Client: The site on this target, nitrogen regulatory protein P-II from Nitrospirota, features a tryptophan in a loop. What should a 94-residue minibinder offer it and its neighbours?

The target sequence is: MQMLMIVFRSSLKERVDELLRDCDVRQFTEINEAVGQGQSGPAEGAQFYPGTNTIVLVALDDAHVEKVAQAVQAWCRQVEDHPGWQRPSIRVFAFPCTQIA

The starting binder is: GRILPDGRILVPIRLYDGEIIEILVENEDQARAVSFAAQVVKDLGMRPSADDTVKLMERVLVEFKKSGKSVDEFIKSSGYLIAKIAFEVYDESQ

Predicted structure:
Amino acid sequence: MQMLMIVFRSSLKERVDELLRDCDVRQFTEINEAVGQGQSGPAEGAQFYPGTNTIVLVALDDAHVEKVAQAVQAWCRQVEDHPGWQRPSIRVFAFPCTQIA
Amino acid sequence: GRILPDGRILVPIRLYDGEIIEILVENEDQARAVSFAAQVVKDLGMRPSADDTVKLMERVLVEFKKSGKSVDEFIKSSGYLIAKIAFEVYDESQ
Repeated sequence: MQMLMIVFRSSLKERVDELLRDCDVRQFTEINEAVGQGQSGPAEGAQFYPGTNTIVLVALDDAHVEKVAQAVQAWCRQVEDHPGWQRPSIRVFAFPCTQIA
Repeated sequence: GRILPDGRILVPIRLYDGEIIEILVENEDQARAVSFAAQVVKDLGMRPSADDTVKLMERVLVEFKKSGKSVDEFIKSSGYLIAKIAFEVYDESQ
């Protein structure tokens, strides 16, 4: 069992929700409006829309973790196949965990 | 942003190459909508040209006005729509 921690710019929430749904991730904890350093570069128009991060936490078995990881990696590759484009502002961390209760 | 004599607002958008373009909007709610669209595009990793950015923002403003939503509601519900428009504009320019 692994804990996935998915950290992304809140502007991407609908795309991440779709990705999680397509991966059959139906139950998770979401922390909205997190403030973080290293947000995607200086925000042009920050006076009109200051951005935040969103964090999703979910414990999954190894096969399910791999499914989510492959979906995020495929999304990143699709974007990066465009000349000069960069990967989406999403990061996925996985660490071993044991559910005690 | 810079306010014009007639009350409209020029919203600065910085492109990845450092160029700044200005998007003309009618009010502060529209300024917030285009600024959100710029953030969506940036967070997706897209690097549209100046011309494509102008086309994107024109279509985003049409959708915002047509939606009848408050800008707060539009921001919460339109990230996917903005991404779709941005890809359509890019595809049309290829």

Consultant: That is the target's Trp85. The site also has an aromatic pair, Phe48 and Tyr49, and charged residues including Arg9, Glu14 and Glu18. All structures and binding effects here are computed, so they are plausible estimates rather than measurements.

Client: What does the first step, Tyr90Ser in the binder's third helix, do?

Consultant: The predicted effect is negative. The tyrosine rests against the target's His82 and Trp85, and with serine no binding arrangement is modelled reliably. The ring probably helps seat that loop.

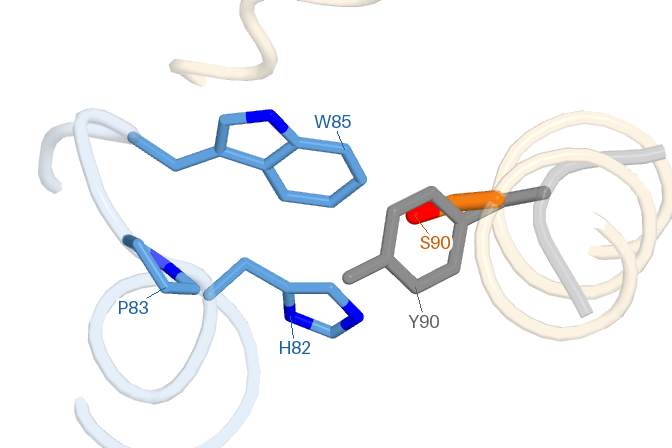
Tyr90Ser, with the old side chain gray, the new one orange, and target residues His82, Pro83 and Trp85 blue. These views use one predicted model apiece and draw its polar contacts as dashes; the text goes by what most predictions agree on, which may be fewer bonds.

Client: And Tyr80Asn, in the same helix?

Consultant: It comes out far ahead in the prediction and becomes the current lead. Tyrosine lies against the target's Glu14, Arg15 and Glu18. Asparagine preserves the hydrogen bonds to both glutamates and adds another to Glu14, so a compact polar group may fit this charged helix better. Elsewhere, binder Leu44 reaches target Trp75, and binder Arg47 hydrogen-bonds to target Gln86.

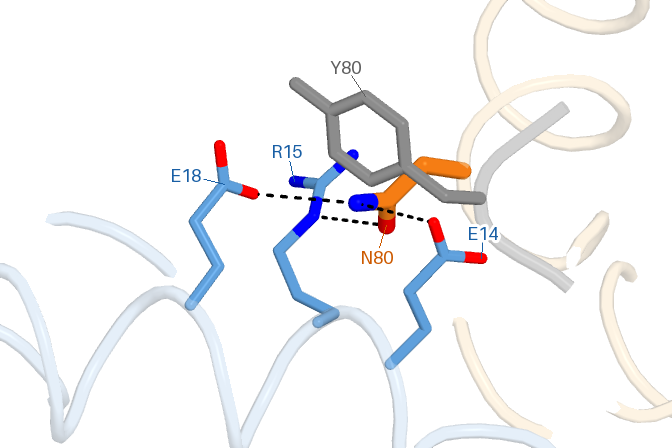
Tyr80Asn beside target Glu14, Arg15 and Glu18.

Client: What about Arg47Asn, in a binder loop?

Consultant: Predicted binding is about level, so arginine stays. It touches the target's Gly84, Trp85 and Gln86, whereas asparagine makes a hydrogen bond to the Gly84 backbone, which may compensate.

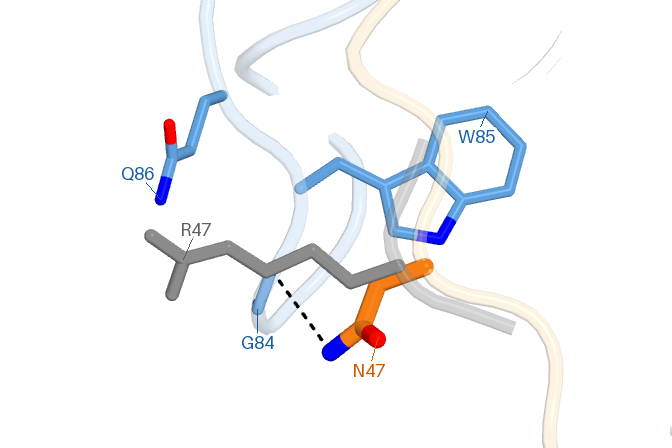
Arg47Asn with target Gly84, Trp85 and Gln86.

Client: How does Gln39Glu fare, in the first helix?

Consultant: It is predicted to boost binding and joins the current lead. Glutamine only leans on the target's Tyr49. Glutamate keeps that contact, touches target Ser11 and forms a salt bridge with target Arg9. Charge pairing is the likely benefit, especially as the binder's positive Lys42 now sits near that arginine.

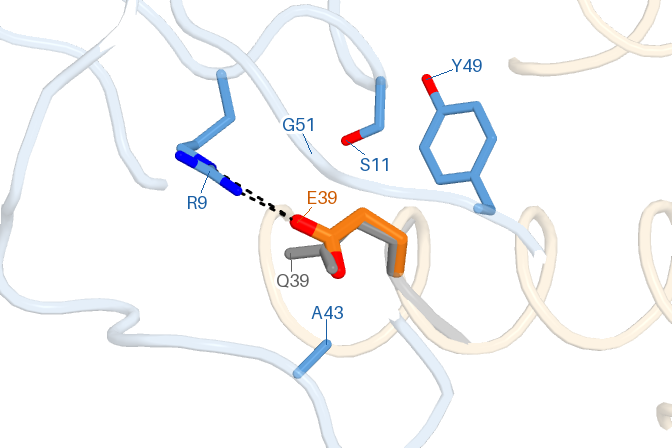
Gln39Glu near target Arg9, Ser11 and Tyr49.

Client: And Phe36Glu, a turn away?

Consultant: That comes out behind in the prediction. The phenyl ring covers the target's Ser11 and Tyr49, while glutamate just grazes Ser11. Binder Val11 also loses target Phe48. A charged group seems a poor replacement for this nonpolar surface.

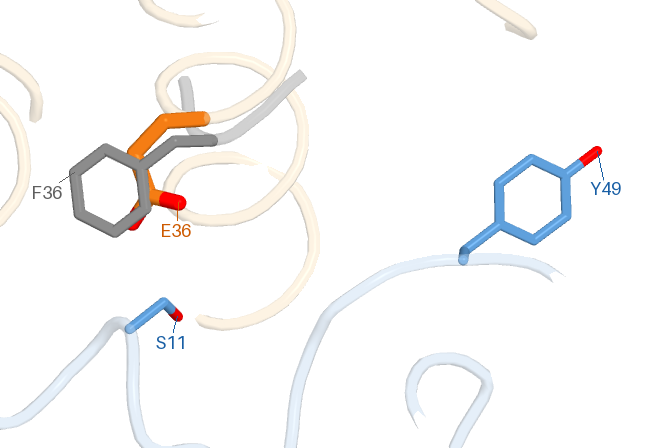
Phe36Glu with target Ser11 and Tyr49.

Client: What happens with Val11Leu, in the second strand?

Consultant: The predicted effect is neutral, and valine remains. Both side chains meet the target's Phe48, so the extra carbon apparently adds little.

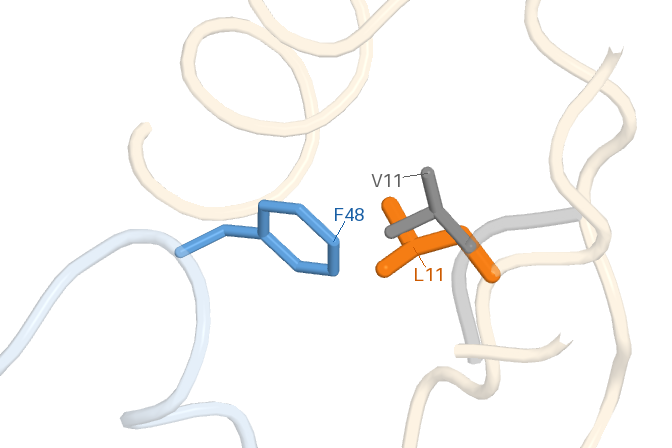
Val11Leu next to target Phe48.

Client: And Leu44Val, at the end of the first helix?

Consultant: It roughly ties in the prediction and is not kept. Leucine touches the target's Leu12 and Trp75, while the shorter valine reaches only Leu12, suggesting that the Trp75 contact is dispensable.

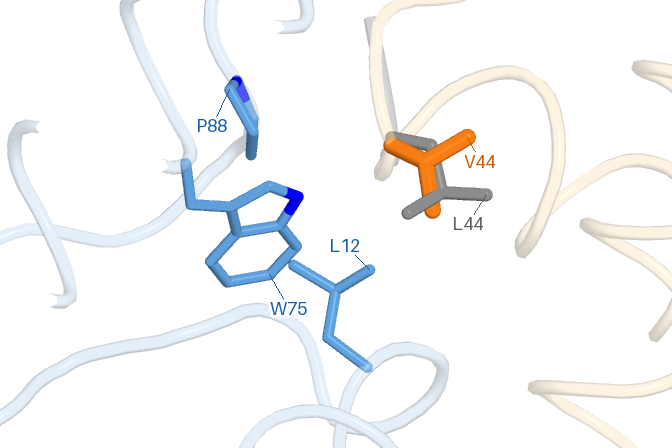
Leu44Val among target Leu12, Trp75 and Pro88.

Client: Suppose the next step is Asn80Tyr, restoring the starting residue?

Consultant: The predicted effect is strongly negative. Tyrosine again spreads over the target's Glu14, Arg15 and Glu18, but lacks the hydrogen bond that asparagine makes to the Arg15 backbone in the current lead. Touching more residues need not mean fitting better.

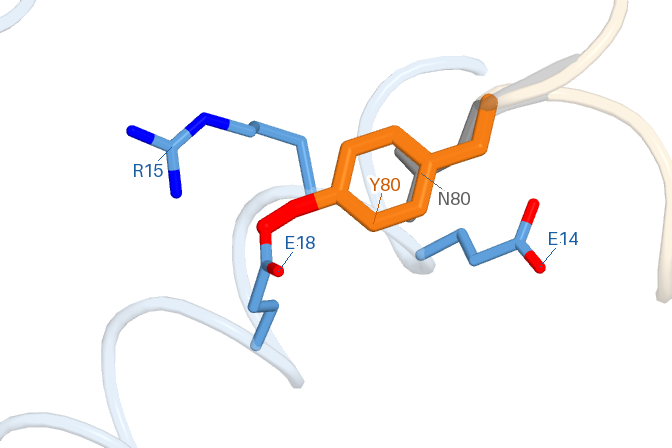
Asn80Tyr against target Glu14, Arg15 and Glu18.

Client: What does Phe36Trp do?

Consultant: It is predicted to diminish binding. Tryptophan still contacts the target's Ser11 and Tyr49, but binder Glu39 loses its contact with that serine. The larger ring may disturb the local fit.

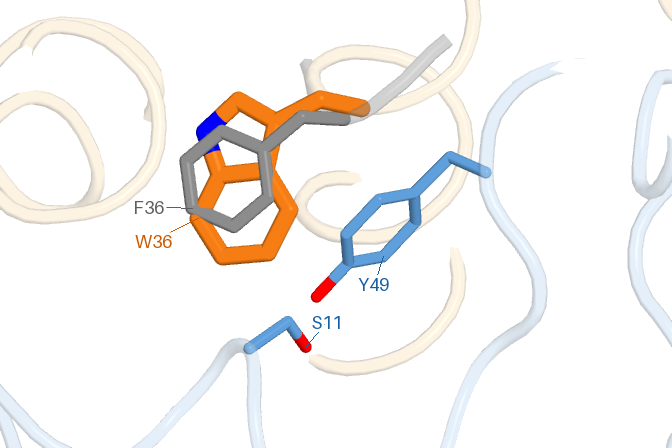
Phe36Trp beside target Ser11 and Tyr49.

Client: And Arg14Lys, in the second strand?

Consultant: The prediction hardly moves, so arginine is retained. Lysine gives up some packing against the target's Glu44 but preserves the salt bridge, and either positive residue appears adequate.

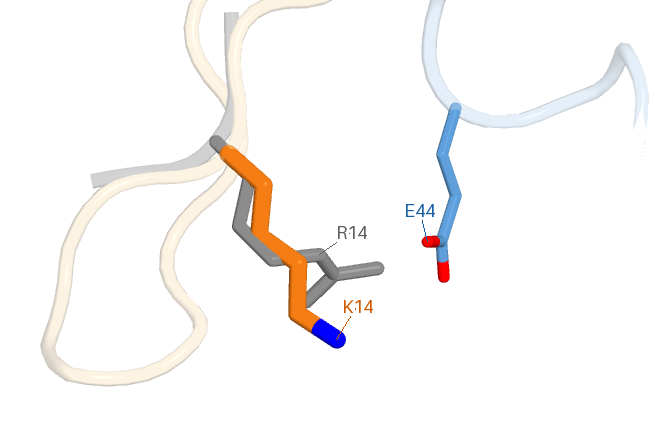
Arg14Lys with target Glu44.

Client: How about Glu39Arg?

Consultant: This change falls behind in the prediction. Contact with the target's Tyr49 survives, but the salt bridge to target Arg9 gives way to two positive charges close together. That supports charge pairing as the reason glutamate suits this position.

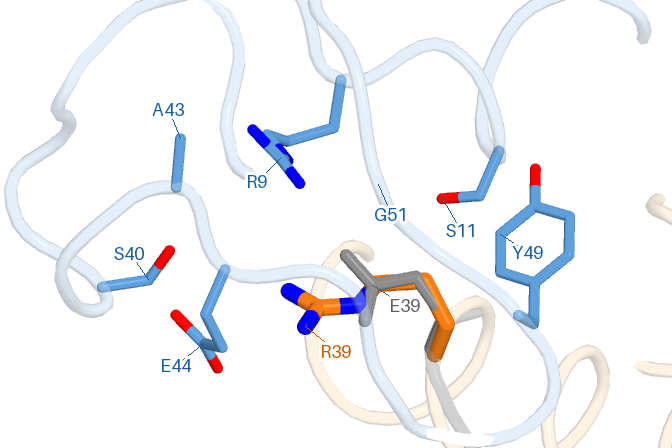
Glu39Arg near target Arg9, Ser11 and Tyr49.

Client: And Phe36Met?

Consultant: It is predicted to diminish binding sharply. Methionine holds the target's Tyr49 but not Ser11, and binder Arg47 loses contacts with target Gly84 and Gln86. A flexible chain may replace the ring poorly, though the contacts do not explain so large a drop.

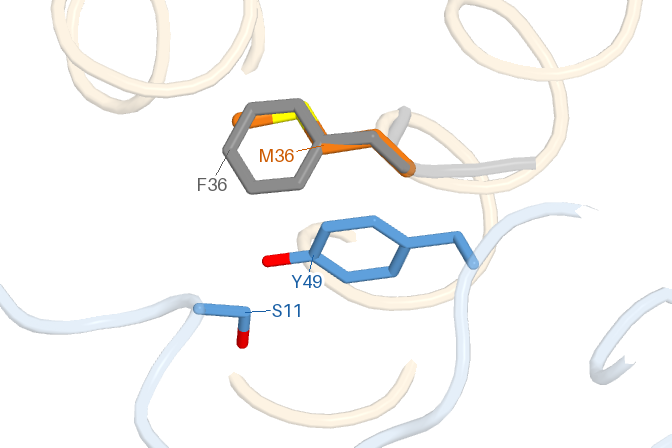
Phe36Met with target Ser11 and Tyr49.

Client: What about Phe36Leu?

Consultant: It comes out about even in the prediction, and phenylalanine stays. Leucine trades the target's Ser11 and Tyr49 for Pro50. New hydrogen bonds elsewhere, from binder Tyr16 to target Gln86 and from the binder's Arg47 backbone to target Trp85, may offset the loss.

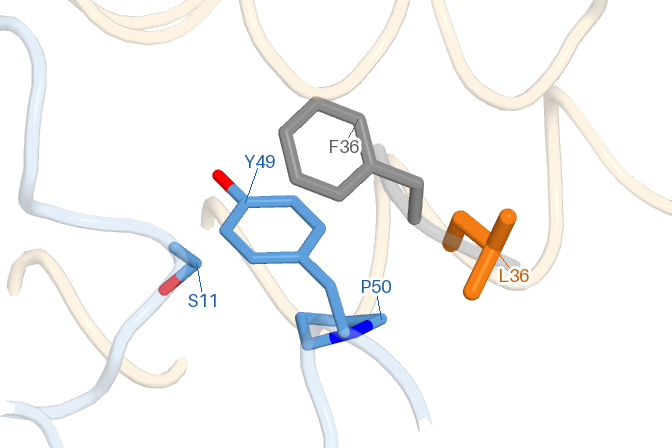
Phe36Leu among target Ser11, Tyr49 and Pro50.

Client: And Met46Ala, in the loop after the first helix?

Consultant: The predicted effect is positive, and alanine enters the current lead. Both residues touch the target's Trp85. Binder Phe87 gains contact with target His82, although binder Leu44 and Arg47 lose some contacts. Perhaps a small side chain lets the target loop settle better, but the contacts alone leave that open.

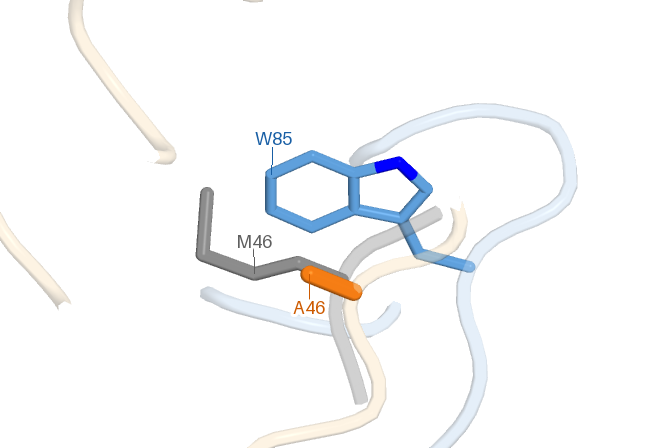
Met46Ala next to target Trp85.

Client: How does Phe36Ile compare?

Consultant: It comes out behind in the prediction. Like leucine, isoleucine exchanges the target's Ser11 and Tyr49 for Pro50, and here binder Val11 and Ala31 both lose target Phe48. Its branching close to the backbone, less comfortable in a helix, might explain the difference from leucine.

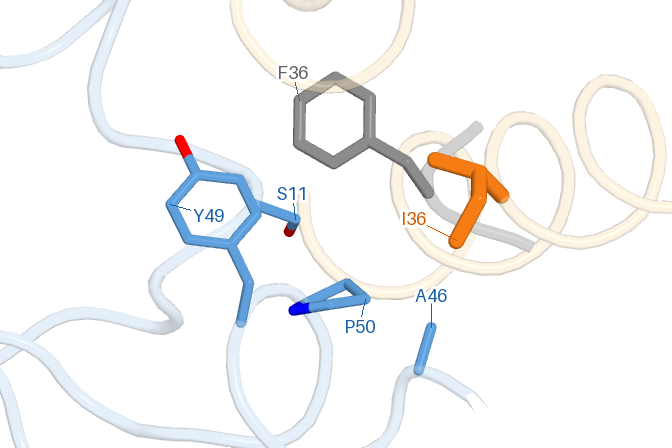
Phe36Ile with target Ser11, Tyr49 and Pro50.

Client: And Ala31Met, also in the first helix?

Consultant: Predicted binding is essentially unchanged, so alanine remains. It sits against the target's Phe48, whereas methionine merely brushes target Gln47, with no apparent return for its length.

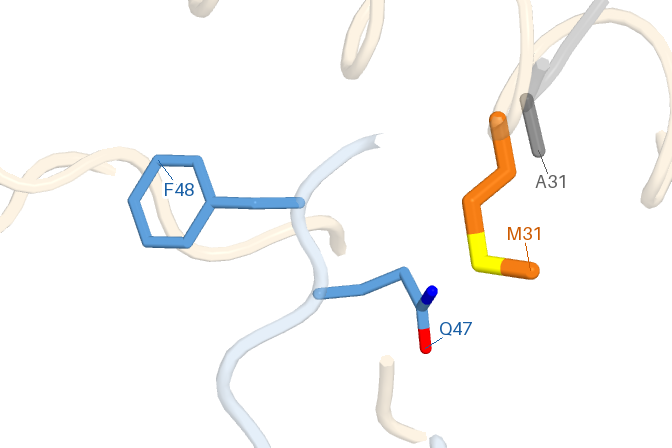
Ala31Met beside target Gln47 and Phe48.

Client: What does Asn80His do?

Consultant: It lands far behind in the prediction. Histidine keeps the contacts with the target's Glu14 but loses the hydrogen bonds to Glu18 and the Arg15 backbone. Since tyrosine bonds to Glu18 and also fares badly, asparagine's size and geometry probably matter more than that bond alone.

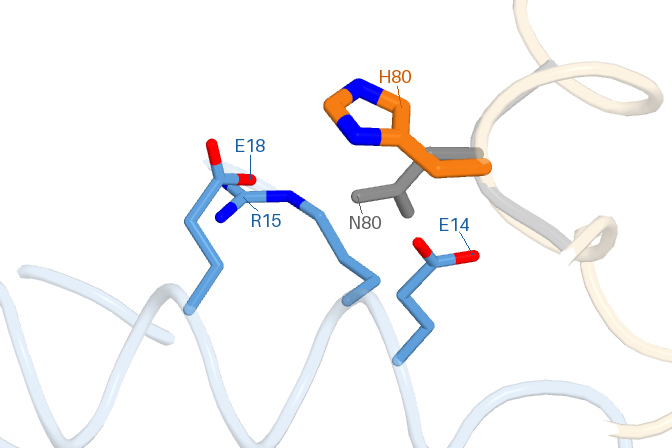
Asn80His near target Glu14, Arg15 and Glu18.

Client: Which design ranks highest overall?

Consultant: The one combining Tyr80Asn, Gln39Glu and Met46Ala, which comes out far ahead of the start in the prediction and has a confidently modelled interface.

Its sequence is: GRILPDGRILVPIRLYDGEIIEILVENEDQARAVSFAAEVVKDLGARPSADDTVKLMERVLVEFKKSGKSVDEFIKSSGNLIAKIAFEVYDESQ

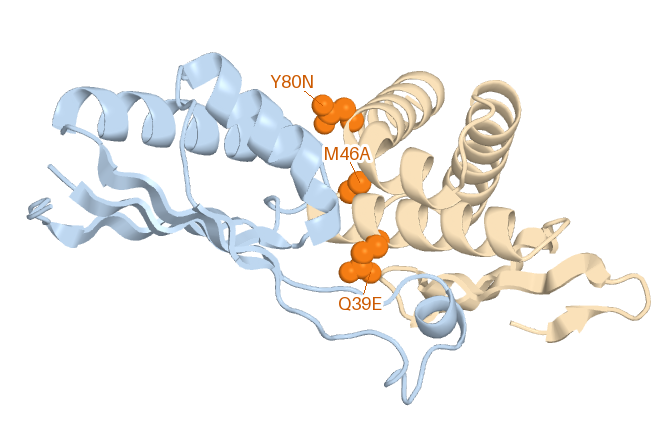
The whole final complex, with the target pale blue, the binder pale orange, and side chains that differ from the start as orange spheres.

Client: So what does this target want from a binder?

Consultant: The predictions favor a compact hydrogen-bonding residue, asparagine, at binder position 80, facing the target's Glu14, Arg15 and Glu18. They favor a negative charge at 39, joining binder Asp43 at target Arg9. Around target Trp85, they prefer a small alanine at binder position 46 and tyrosine's ring at 90. At 36, they favor phenylalanine against the target's Ser11 and Tyr49, with leucine the only tested substitute that keeps pace.

Binder positions 11, 14, 31, 44 and 47 each tolerate the one alternative tried. The choices to avoid, on these predictions, are tyrosine or histidine at 80, arginine at 39, serine at 90, and glutamate, tryptophan, isoleucine or especially methionine at 36.